# Fitting a minibinder to a NusG-like domain

How do you grip a surface where long, positively charged side chains crowd around rings and greasy patches? Arginine and lysine offer salt bridges, but they are flexible and well hydrated, while nonpolar groups need a close fit. Our target, a bacterial NusG-like N-terminal domain-containing protein, presents this mixture on a site built mostly from strands and loops.

Target sequence: MATNKPVEVEELFGDLEPASDDKKWYVIRTKPRREKKLAEYAGKAEINYYLPLRESERIYDRRKIVFTKPLFPGYVFVKCNYAQKKQLTITGHTAHFINVRNDQELTDELKNIHFGLQKGAALSETDFLDKGIKVRIKSGSFEGLTGFVKDQKNIREVILQVNLLRQAVCVVVNPENVEIVRQ

The binder has 66 residues, arranged as two helices joined by a loop.

Starting sequence: MELTKKELLEVFNEYAKEAGAKIKQVLEENPGESTEEHIKMMKPVIEDFFEEFQEDVKRYEREKAQ

This is the structural model for those sequences.
């Protein structure tokens, strides 16, 4: 009896720019474990999507098993028009769409996360930070990355967040490479 | 709010399918191992997906409560 192969998808189809005239950004809350299936459909339908992924490992008896997981479980970011929204709905992979009030904020957040991932950042889940100190990586592998720190004494964990989802991830960096940004 | 039995099974079935697919991949990538070794490799896969299943159930229930 056949088992399904794991779904492999690109993280991004299209771009992370603010929406144009007839398109809007949405955050899709998917049905359980449908993130990759939805992204696979979107890519084939040429619908602009972003599904940030991270690697996770389990080591058992000196063997390494690698998993690729959504960075934000249950969510896929899409930029689409009304017809494409209906196409995504008909797949049966979506639970509901979350409207995006601030395109610029979301796209800036996603570009920053995507940039970090492209540079090989190991992003870990962390608690959303309501009030943080804005920082920028001024040198090293992640030069140009921005984020937040909890306080000026602990600039080693830089937090990247998506305000709409109230979710956050962090990367451990060399404090020498971090500068505080005037707010 | 608690999930209905139907909702719970829908979540579980998706995780079971993915676990099966991952196990198949792992076994195919490690040919020539004993049955005992293959079973040992299956356990961490099952544990990973079960943990995610539990977390996903919690997320779904929280969303229903809102």
């Amino acid at each position: 009896m056949a088992t399904n192969k794991p779904v492999e998808v690109e993280e991004l189809f299209g771009d992370l720019e603010p929406a144009s005239d007839d398109k809007k950004w949405y955050v899709i809350r998917t049905k359980p474990r449908r993130e990759k299936k939805l992204a696979e459909y979107a890519g084939k339908a040429e619908i602009n999507y972003y599904l940030p992924l991270r690697e996770s490992e389990r080591i058992y008896d000196r063997r390494k098993i690698v998993f690729t997981k959504p960075l934000f479980p249950g969510y896929v970011f899409v930029k689409c028009n009304y017809a494409q929204k209906k196409q995504l709905t008909i797949t049966g992979h979506t639970a509901h769409f979350i409207n995006v009030r601030n395109d610029q904020e979301l796209t800036d957040e996603l570009k920053n996360i995507h940039f970090g991932l492209q540079k090989g950042a190991a992003l870990s889940e962390t608690d959303f930070l309501d009030k943080g100190i804005k920082v920028r990586i001024k040198s090293g592998s992640f030069e140009g990355l921005t984020g937040f720190v909890k306080d000026q004494k602990n600039i080693r964990e830089v937090i990247l967040q998506v305000n709409l989802l109230r979710q956050a991830v962090c990367v451990v960096v060399n404090p020498e490479n971090v500068e505080i940004v005037r707010q | 709010m608690e999930l209905t039995k139907k909702e719970l099974l829908e979540v579980f079935n998706e995780y079971a399918k993915e676990a099966g697919a991952k196990i198949k991949q792992v076994l195919e990538e490690n040919p020539g191992e004993s049955t005992e070794e293959h079973i040992k490799m299956m356990k961490p896969v099952i544990e990973d997906f079960f943990e995610e299943f539990q977390e996903d159930v919690k997320r779904y229930e929280r969303e229903k409560a809102q």

Every structure and binding effect described here is computed rather than measured. Each mutant is made from, and compared with, the best design so far, which we call the template.

## The charged faces of the binder's helices

Problem: Where does the mutant with Lys24Glu, Phe49Met and Glu63Trp land relative to the template?

Solution: Far below it, by prediction. In the template, binder Phe49 rests against target Arg33 and Phe67, binder Glu63 forms a salt bridge with target Arg29, and binder Lys24 grazes target Thr3. The mutant cannot be placed reliably on the target. Losing both ring packing and a charge pair is a plausible cause, though no single swap can be blamed.

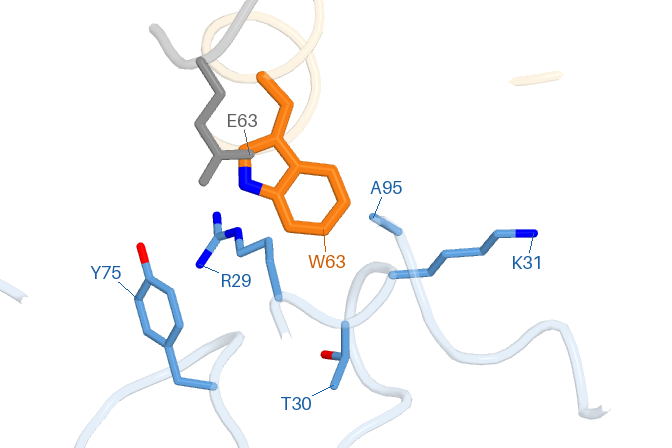
Glu63Trp near target Arg29, Thr30 and Tyr75, with the old side chain gray, the new one orange and target residues blue. Throughout, dashed lines are the polar contacts of just the one model drawn; the text follows the consensus of the predictions, so the two can differ.

Problem: May I ask whether Glu51Asn with Arg59Leu is bad news for binding?

Solution: Yes, the prediction is very bad news. Binder Glu51 pairs with target Arg58, and binder Arg59 lies against target Pro73. Neutral asparagine cannot keep that salt bridge, and leucine has less reach than arginine. Either might matter, but the mutant's position is too uncertain to tell.

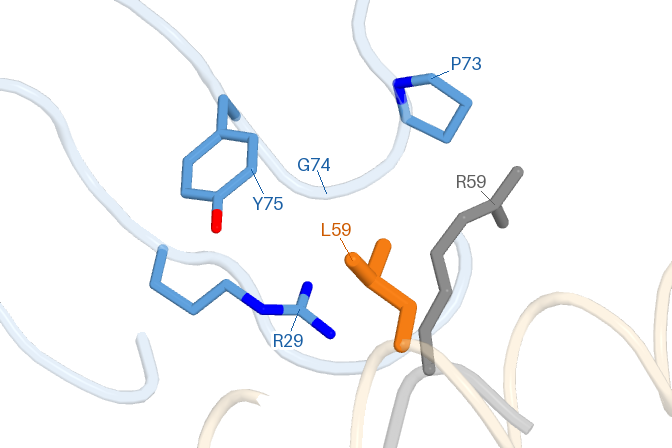
Arg59Leu beside target Arg29, Pro73 and Tyr75.

Problem: Do Glu18Ile and Lys40Glu cost us anything in binding?

Solution: Yes, a great deal of predicted binding is lost. Binder Glu18 sits against target Arg33, and binder Lys40 against target Tyr60. No dependable arrangement emerges after the swaps. One possibility is that isoleucine deprives the target arginine of a favorable acidic neighbor.

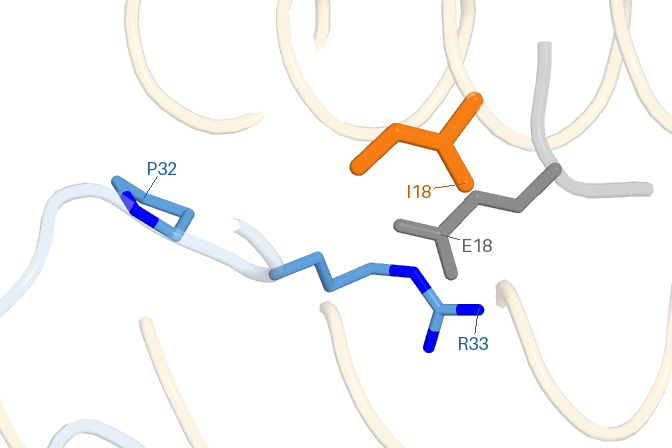
Glu18Ile beside target Pro32 and Arg33.

Problem: Glu37Tyr, Glu47Arg and Arg59Lys: keep or toss?

Solution: Toss; predicted binding worsens sharply. In the template, binder Glu37 lies near the like-charged target Asp61, binder Glu47 brushes target Arg58, and binder Arg59 meets target Pro73. Putting a new arginine near target Arg58 may outweigh any relief from removing the acid at binder position 37, but there is no trustworthy mutant complex to check.

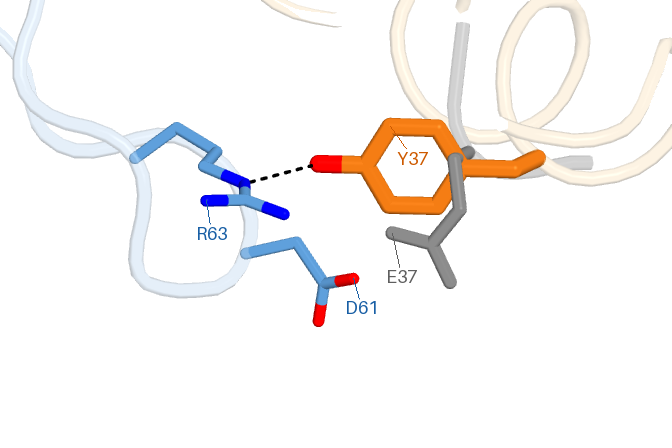
Glu37Tyr near target Asp61 and Arg63.

## The end of helix 1 and the connecting loop

Problem: Can you tell me whether binding gets worse or better with Lys24Asn?

Solution: Better, most likely, according to the prediction. Binder Lys24 only skims target Thr3, whereas Asn24 makes a hydrogen bond to the backbone of target Asn4. A short, neutral amide seems to suit this loop better than a long, mobile cation, even though binder Phe49 loses contact with target Arg33. This mutant becomes the template.

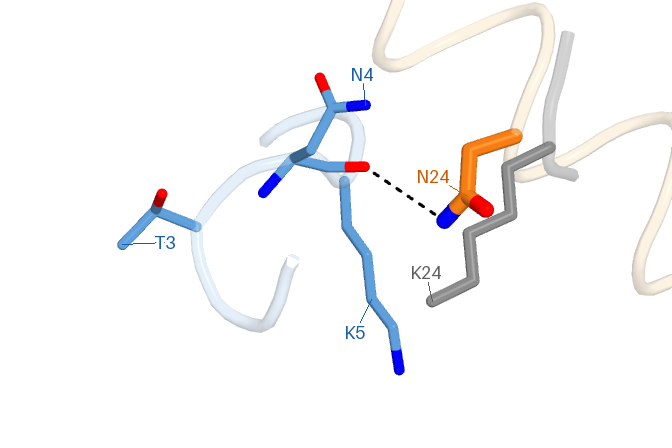
Lys24Asn beside target Thr3, Asn4 and Lys5.

Problem: So if I introduce Lys17Gly, Gln25Tyr and Glu51Asp, does binding go down?

Solution: Yes, it is predicted to drop steeply. Binder Lys17 lightly touches target Asn4, binder Gln25 leans on target Pro6, and binder Glu51 bridges to target Arg58. The new contacts are unresolved. Glycine could loosen helix 1, tyrosine could crowd the proline, or the shorter aspartate could fall shy of its partner.

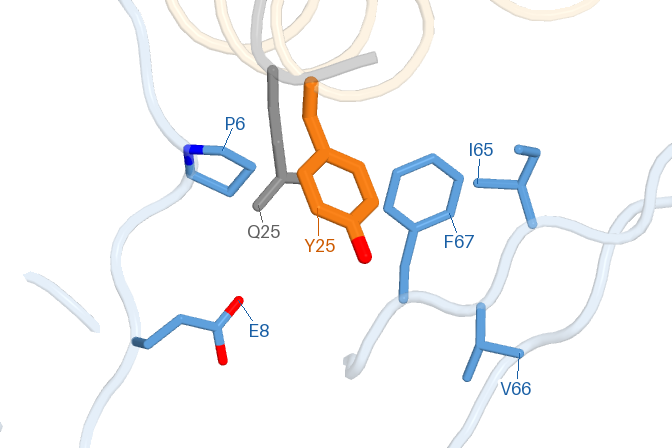
Gln25Tyr among target Pro6, Glu8, Ile65 and Phe67.

Problem: Where does Asn30Tyr land relative to the template?

Solution: Far below it in predicted binding. Asn30, in the binder's loop, makes only glancing contact with target Arg63, and the mutant finds no convincing placement. So faint a contact does not explain so large a loss, although the loop may need a small polar residue to hold its shape.

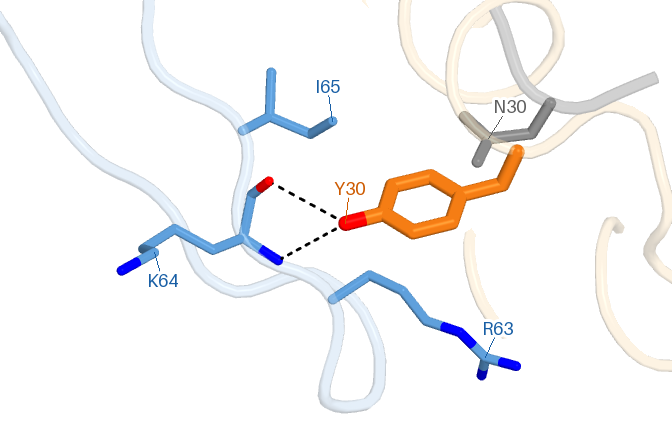
Asn30Tyr near target Arg63, Lys64 and Ile65.

## Along the target's strands

Problem: Is Lys43Leu bad news for binding?

Solution: No, it is predicted to be neither good nor bad. Lys43, on binder helix 2, lies against target Tyr60, while leucine makes no lasting contact with the target. That packing appears dispensable, and the template stays as it is.

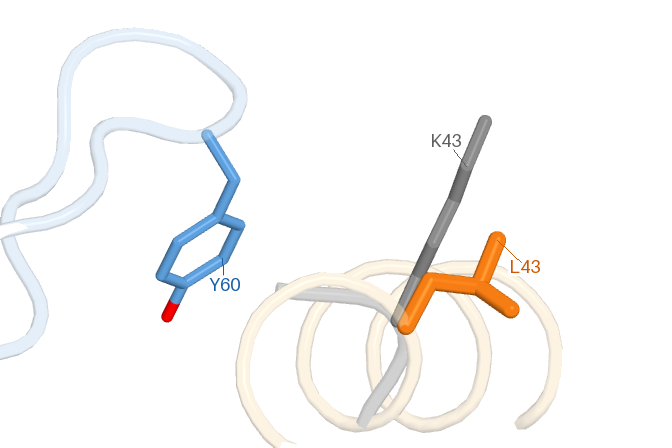
Lys43Leu near target Tyr60.

Problem: Do Tyr15Asp and Glu33Phe cost us any binding?

Solution: Yes, the computed loss is large. Binder Tyr15 rests on target Arg33, and Glu33 in the binder's loop forms a salt bridge with target Arg63. The mutant has no well-defined binding position. Phenylalanine cannot replace the charge pair and aspartate offers little packing surface, so either swap could contribute.

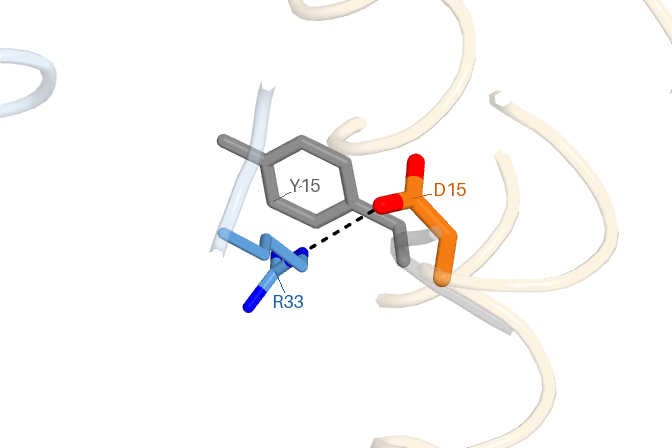
Tyr15Asp beside target Arg33.

Problem: Gly20Ala, Lys22His and Asn24Glu: keep or toss, binding-wise?

Solution: Toss; binding is expected to be much worse. Binder Gly20 grazes target Asn4, while binder Lys22 and Asn24 make hydrogen bonds to the backbones of target Val66 and Asn4, respectively. Disturbing both bonds at once may be why the mutant has no clear fit.

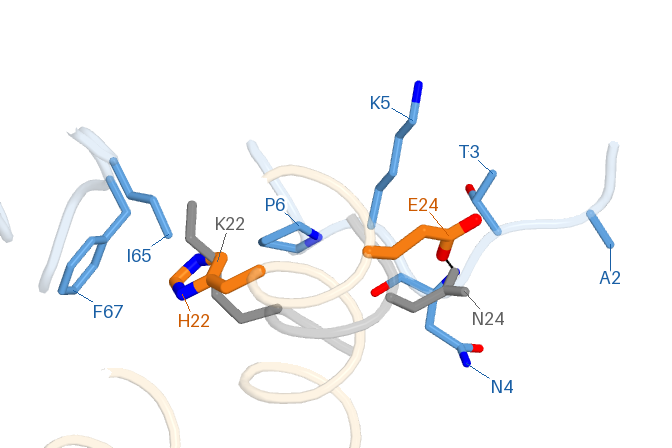
Lys22His and Asn24Glu near target Asn4, Pro6, Ile65 and Phe67.

Problem: Does binding get worse or better with Glu51Arg?

Solution: Much worse, the prediction says. This lone swap turns the binder's acidic partner for target Arg58 into another positive charge. The mutant's placement is unreliable, but trading attraction for repulsion is a likely cause. The earlier losses involving asparagine and aspartate here are consistent with a need for both charge and reach.

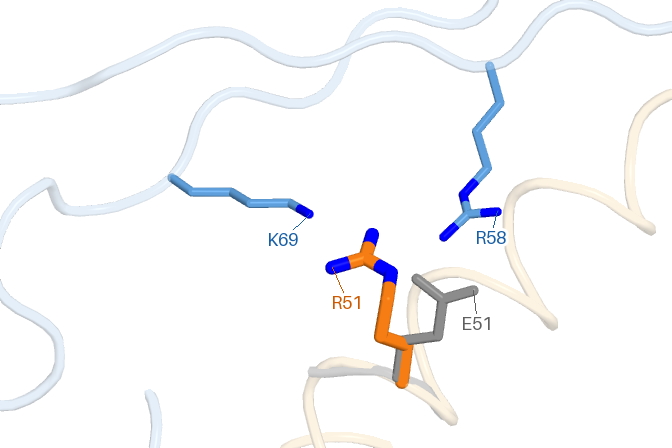
Glu51Arg, laid onto the template's pose, beside target Arg58 and Lys69.

Problem: So if I introduce Lys22Phe, does binding go down?

Solution: Yes, modelled binding falls a long way. Binder Lys22 both lies against target Phe67 and bonds to the backbone of target Val66. A phenylalanine side chain cannot donate that hydrogen bond, which may explain why no credible complex appears. Histidine, tried alongside other swaps, can donate one but lacks lysine's reach.

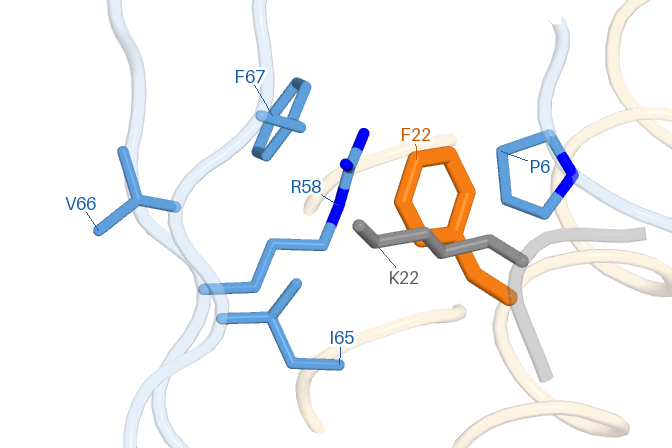
Lys22Phe among target Pro6, Ile65, Val66 and Phe67.

Problem: Where does the mutant with Lys40Gly and Asp48Tyr land relative to the template?

Solution: Far above it in the prediction, so both swaps carry forward. Binder position 40 scarcely meets target Tyr60 before or after. Binder Asp48 has salt bridges to target Arg58 and Lys69; Tyr48 gives these up, keeps the packing against target Arg58 and Phe67, and reaches target Ser56. A broad ring probably covers this strand surface better than a small acid.

Elsewhere, binder Met41 gains contact with target Tyr60, while binder Pro44 leaves target Ile65 and binder Glu52 loses its bridge to target Arg33.

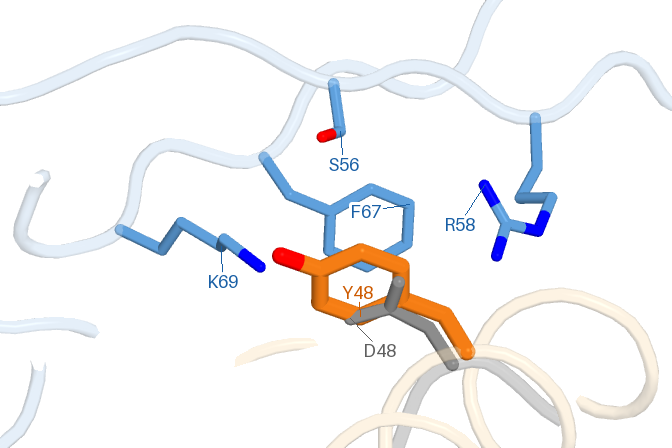
Asp48Tyr among target Ser56, Arg58, Phe67 and Lys69.

Problem: May I ask whether Gly40Lys is bad news for binding?

Solution: No, the computed effect is neither good nor bad. The restored binder lysine lies against target Tyr60, which glycine hardly reaches, yet brings no evident benefit. Because this mutant retains binder Tyr48, it points to Asp48Tyr as the source of the previous gain. The template keeps Gly40.

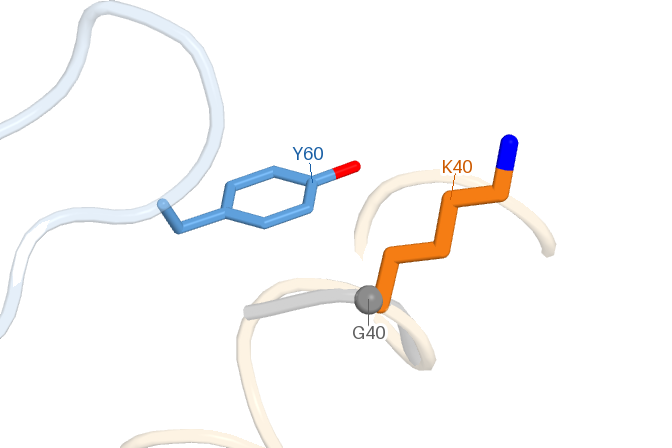
Gly40Lys beside target Tyr60.

## Around the target's Pro32 and Arg33

Problem: Does Glu14Ala cost us anything in binding?

Solution: No cost; predicted binding holds. On binder helix 1, alanine keeps the packing against target Pro32 and Arg33 but gives up a salt bridge to target Arg34. Binder Val11 also loses touch with target Pro32, and binder Tyr15 loses a hydrogen bond to target Arg33. In possible compensation, binder Lys17 no longer sits near the like-charged target Arg34. The template is unchanged.

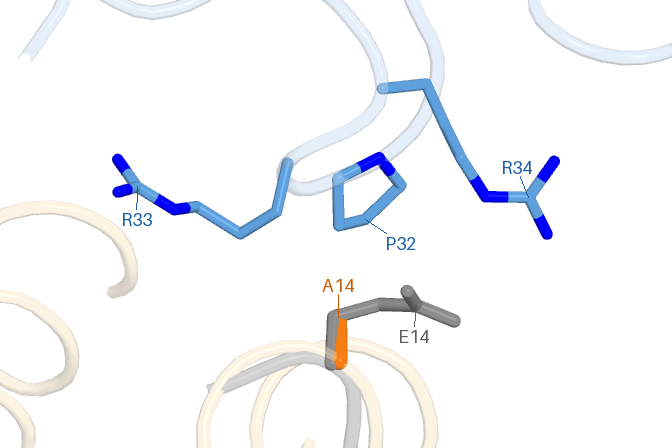
Glu14Ala beside target Pro32, Arg33 and Arg34.

Problem: Glu14Ala, Tyr15Asn and Lys17Glu: keep or toss?

Solution: Keep; predicted binding improves, and all three enter the template. Binder Ala14 still meets target Pro32 and Arg33, and binder Asn15 preserves tyrosine's packing and hydrogen bond with that arginine. At binder position 17, an unfavorable approach to target Arg34 gives way to a salt bridge with target Lys37.

Binder Glu52 and Asp56 also gain bridges to target Arg33, while binder Met41 and Tyr48 lose contact with target Arg63 and Ser56, respectively. Better charge matching is a reasonable explanation. Glu14Ala alone is neutral, but the roles of the other two swaps cannot be separated.

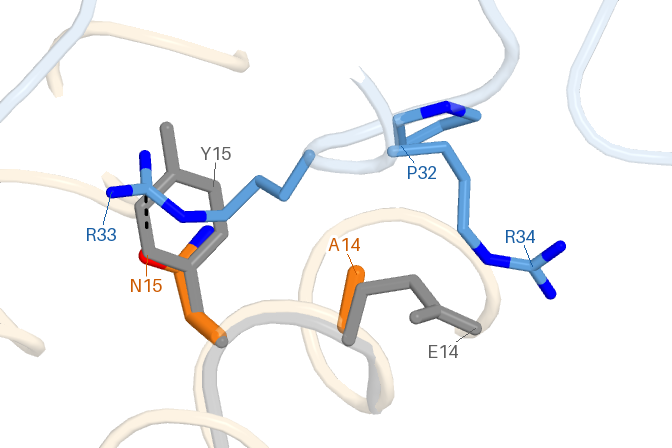
Glu14Ala and Tyr15Asn beside target Pro32, Arg33 and Arg34.

Problem: Can you tell me whether binding gets worse or better with Pro44Thr, Phe49Tyr and Tyr60Arg?

Solution: Most likely neither, by prediction. Binder Thr44 keeps contact with target Arg58 and adds target Ile65, binder Tyr49 stays against target Phe67, and binder Met41 picks up target Arg63 and Ile65. Binder Arg60 still touches target Pro32 and adds a hydrogen bond to the backbone of target Thr30, but puts a like charge beside target Arg29, where tyrosine offers packing. These effects may cancel, and the template stands.

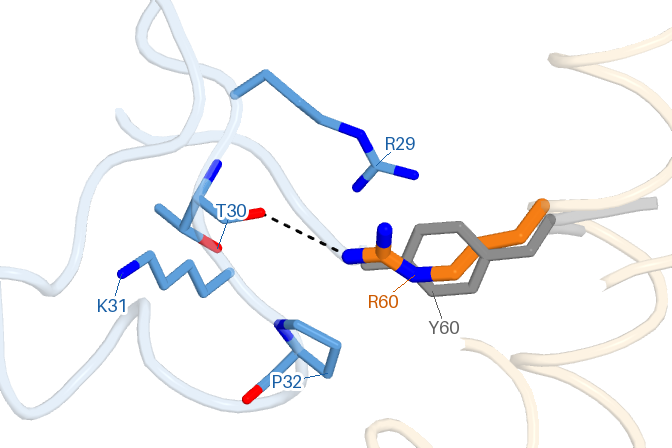
Binder Tyr60Arg near target Arg29, Thr30 and Pro32.

## The whole interface

The best design carries Glu14Ala, Tyr15Asn, Lys17Glu, Lys24Asn, Lys40Gly and Asp48Tyr. It is predicted to bind far better than the start, and its interface is modelled with confidence.

Final sequence: MELTKKELLEVFNANAEEAGAKINQVLEENPGESTEEHIGMMKPVIEYFFEEFQEDVKRYEREKAQ

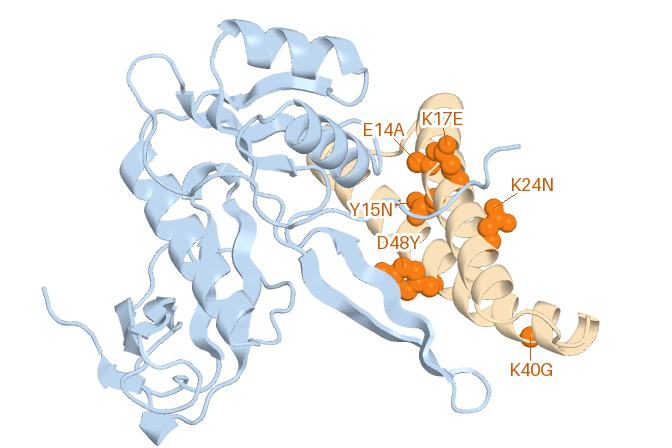
The final complex, with the target pale blue, the binder pale orange and side chains that differ from the start as orange spheres.

What does this target want from a binder? Along the strands, the predictions favor tyrosine at binder position 48, covering target Arg58 and Phe67, with binder Val45 and Phe49 sharing the same phenylalanine. On helix 1, they favor side chains that hydrogen bond to the target's backbone: a long lysine at 22 and a compact asparagine at 24.

Around that center, the favored design meets positive charges with acids. Binder Glu51, opposite target Arg58, has the most direct support. Binder Glu18, Glu52 and Asp56 surround target Arg33, while binder Glu17, Glu33 and Glu63 pair with target Lys37, Arg63 and Arg29, respectively, though none of these is tested alone. Binder positions 14, 40 and 43 look more forgiving.

The predictions argue against arginine at binder position 51 and bulky rings at 22 or 30. They also discourage choosing residues by salt bridges alone, since at binder position 48 a ring that packs well is favored over an acid with charged partners.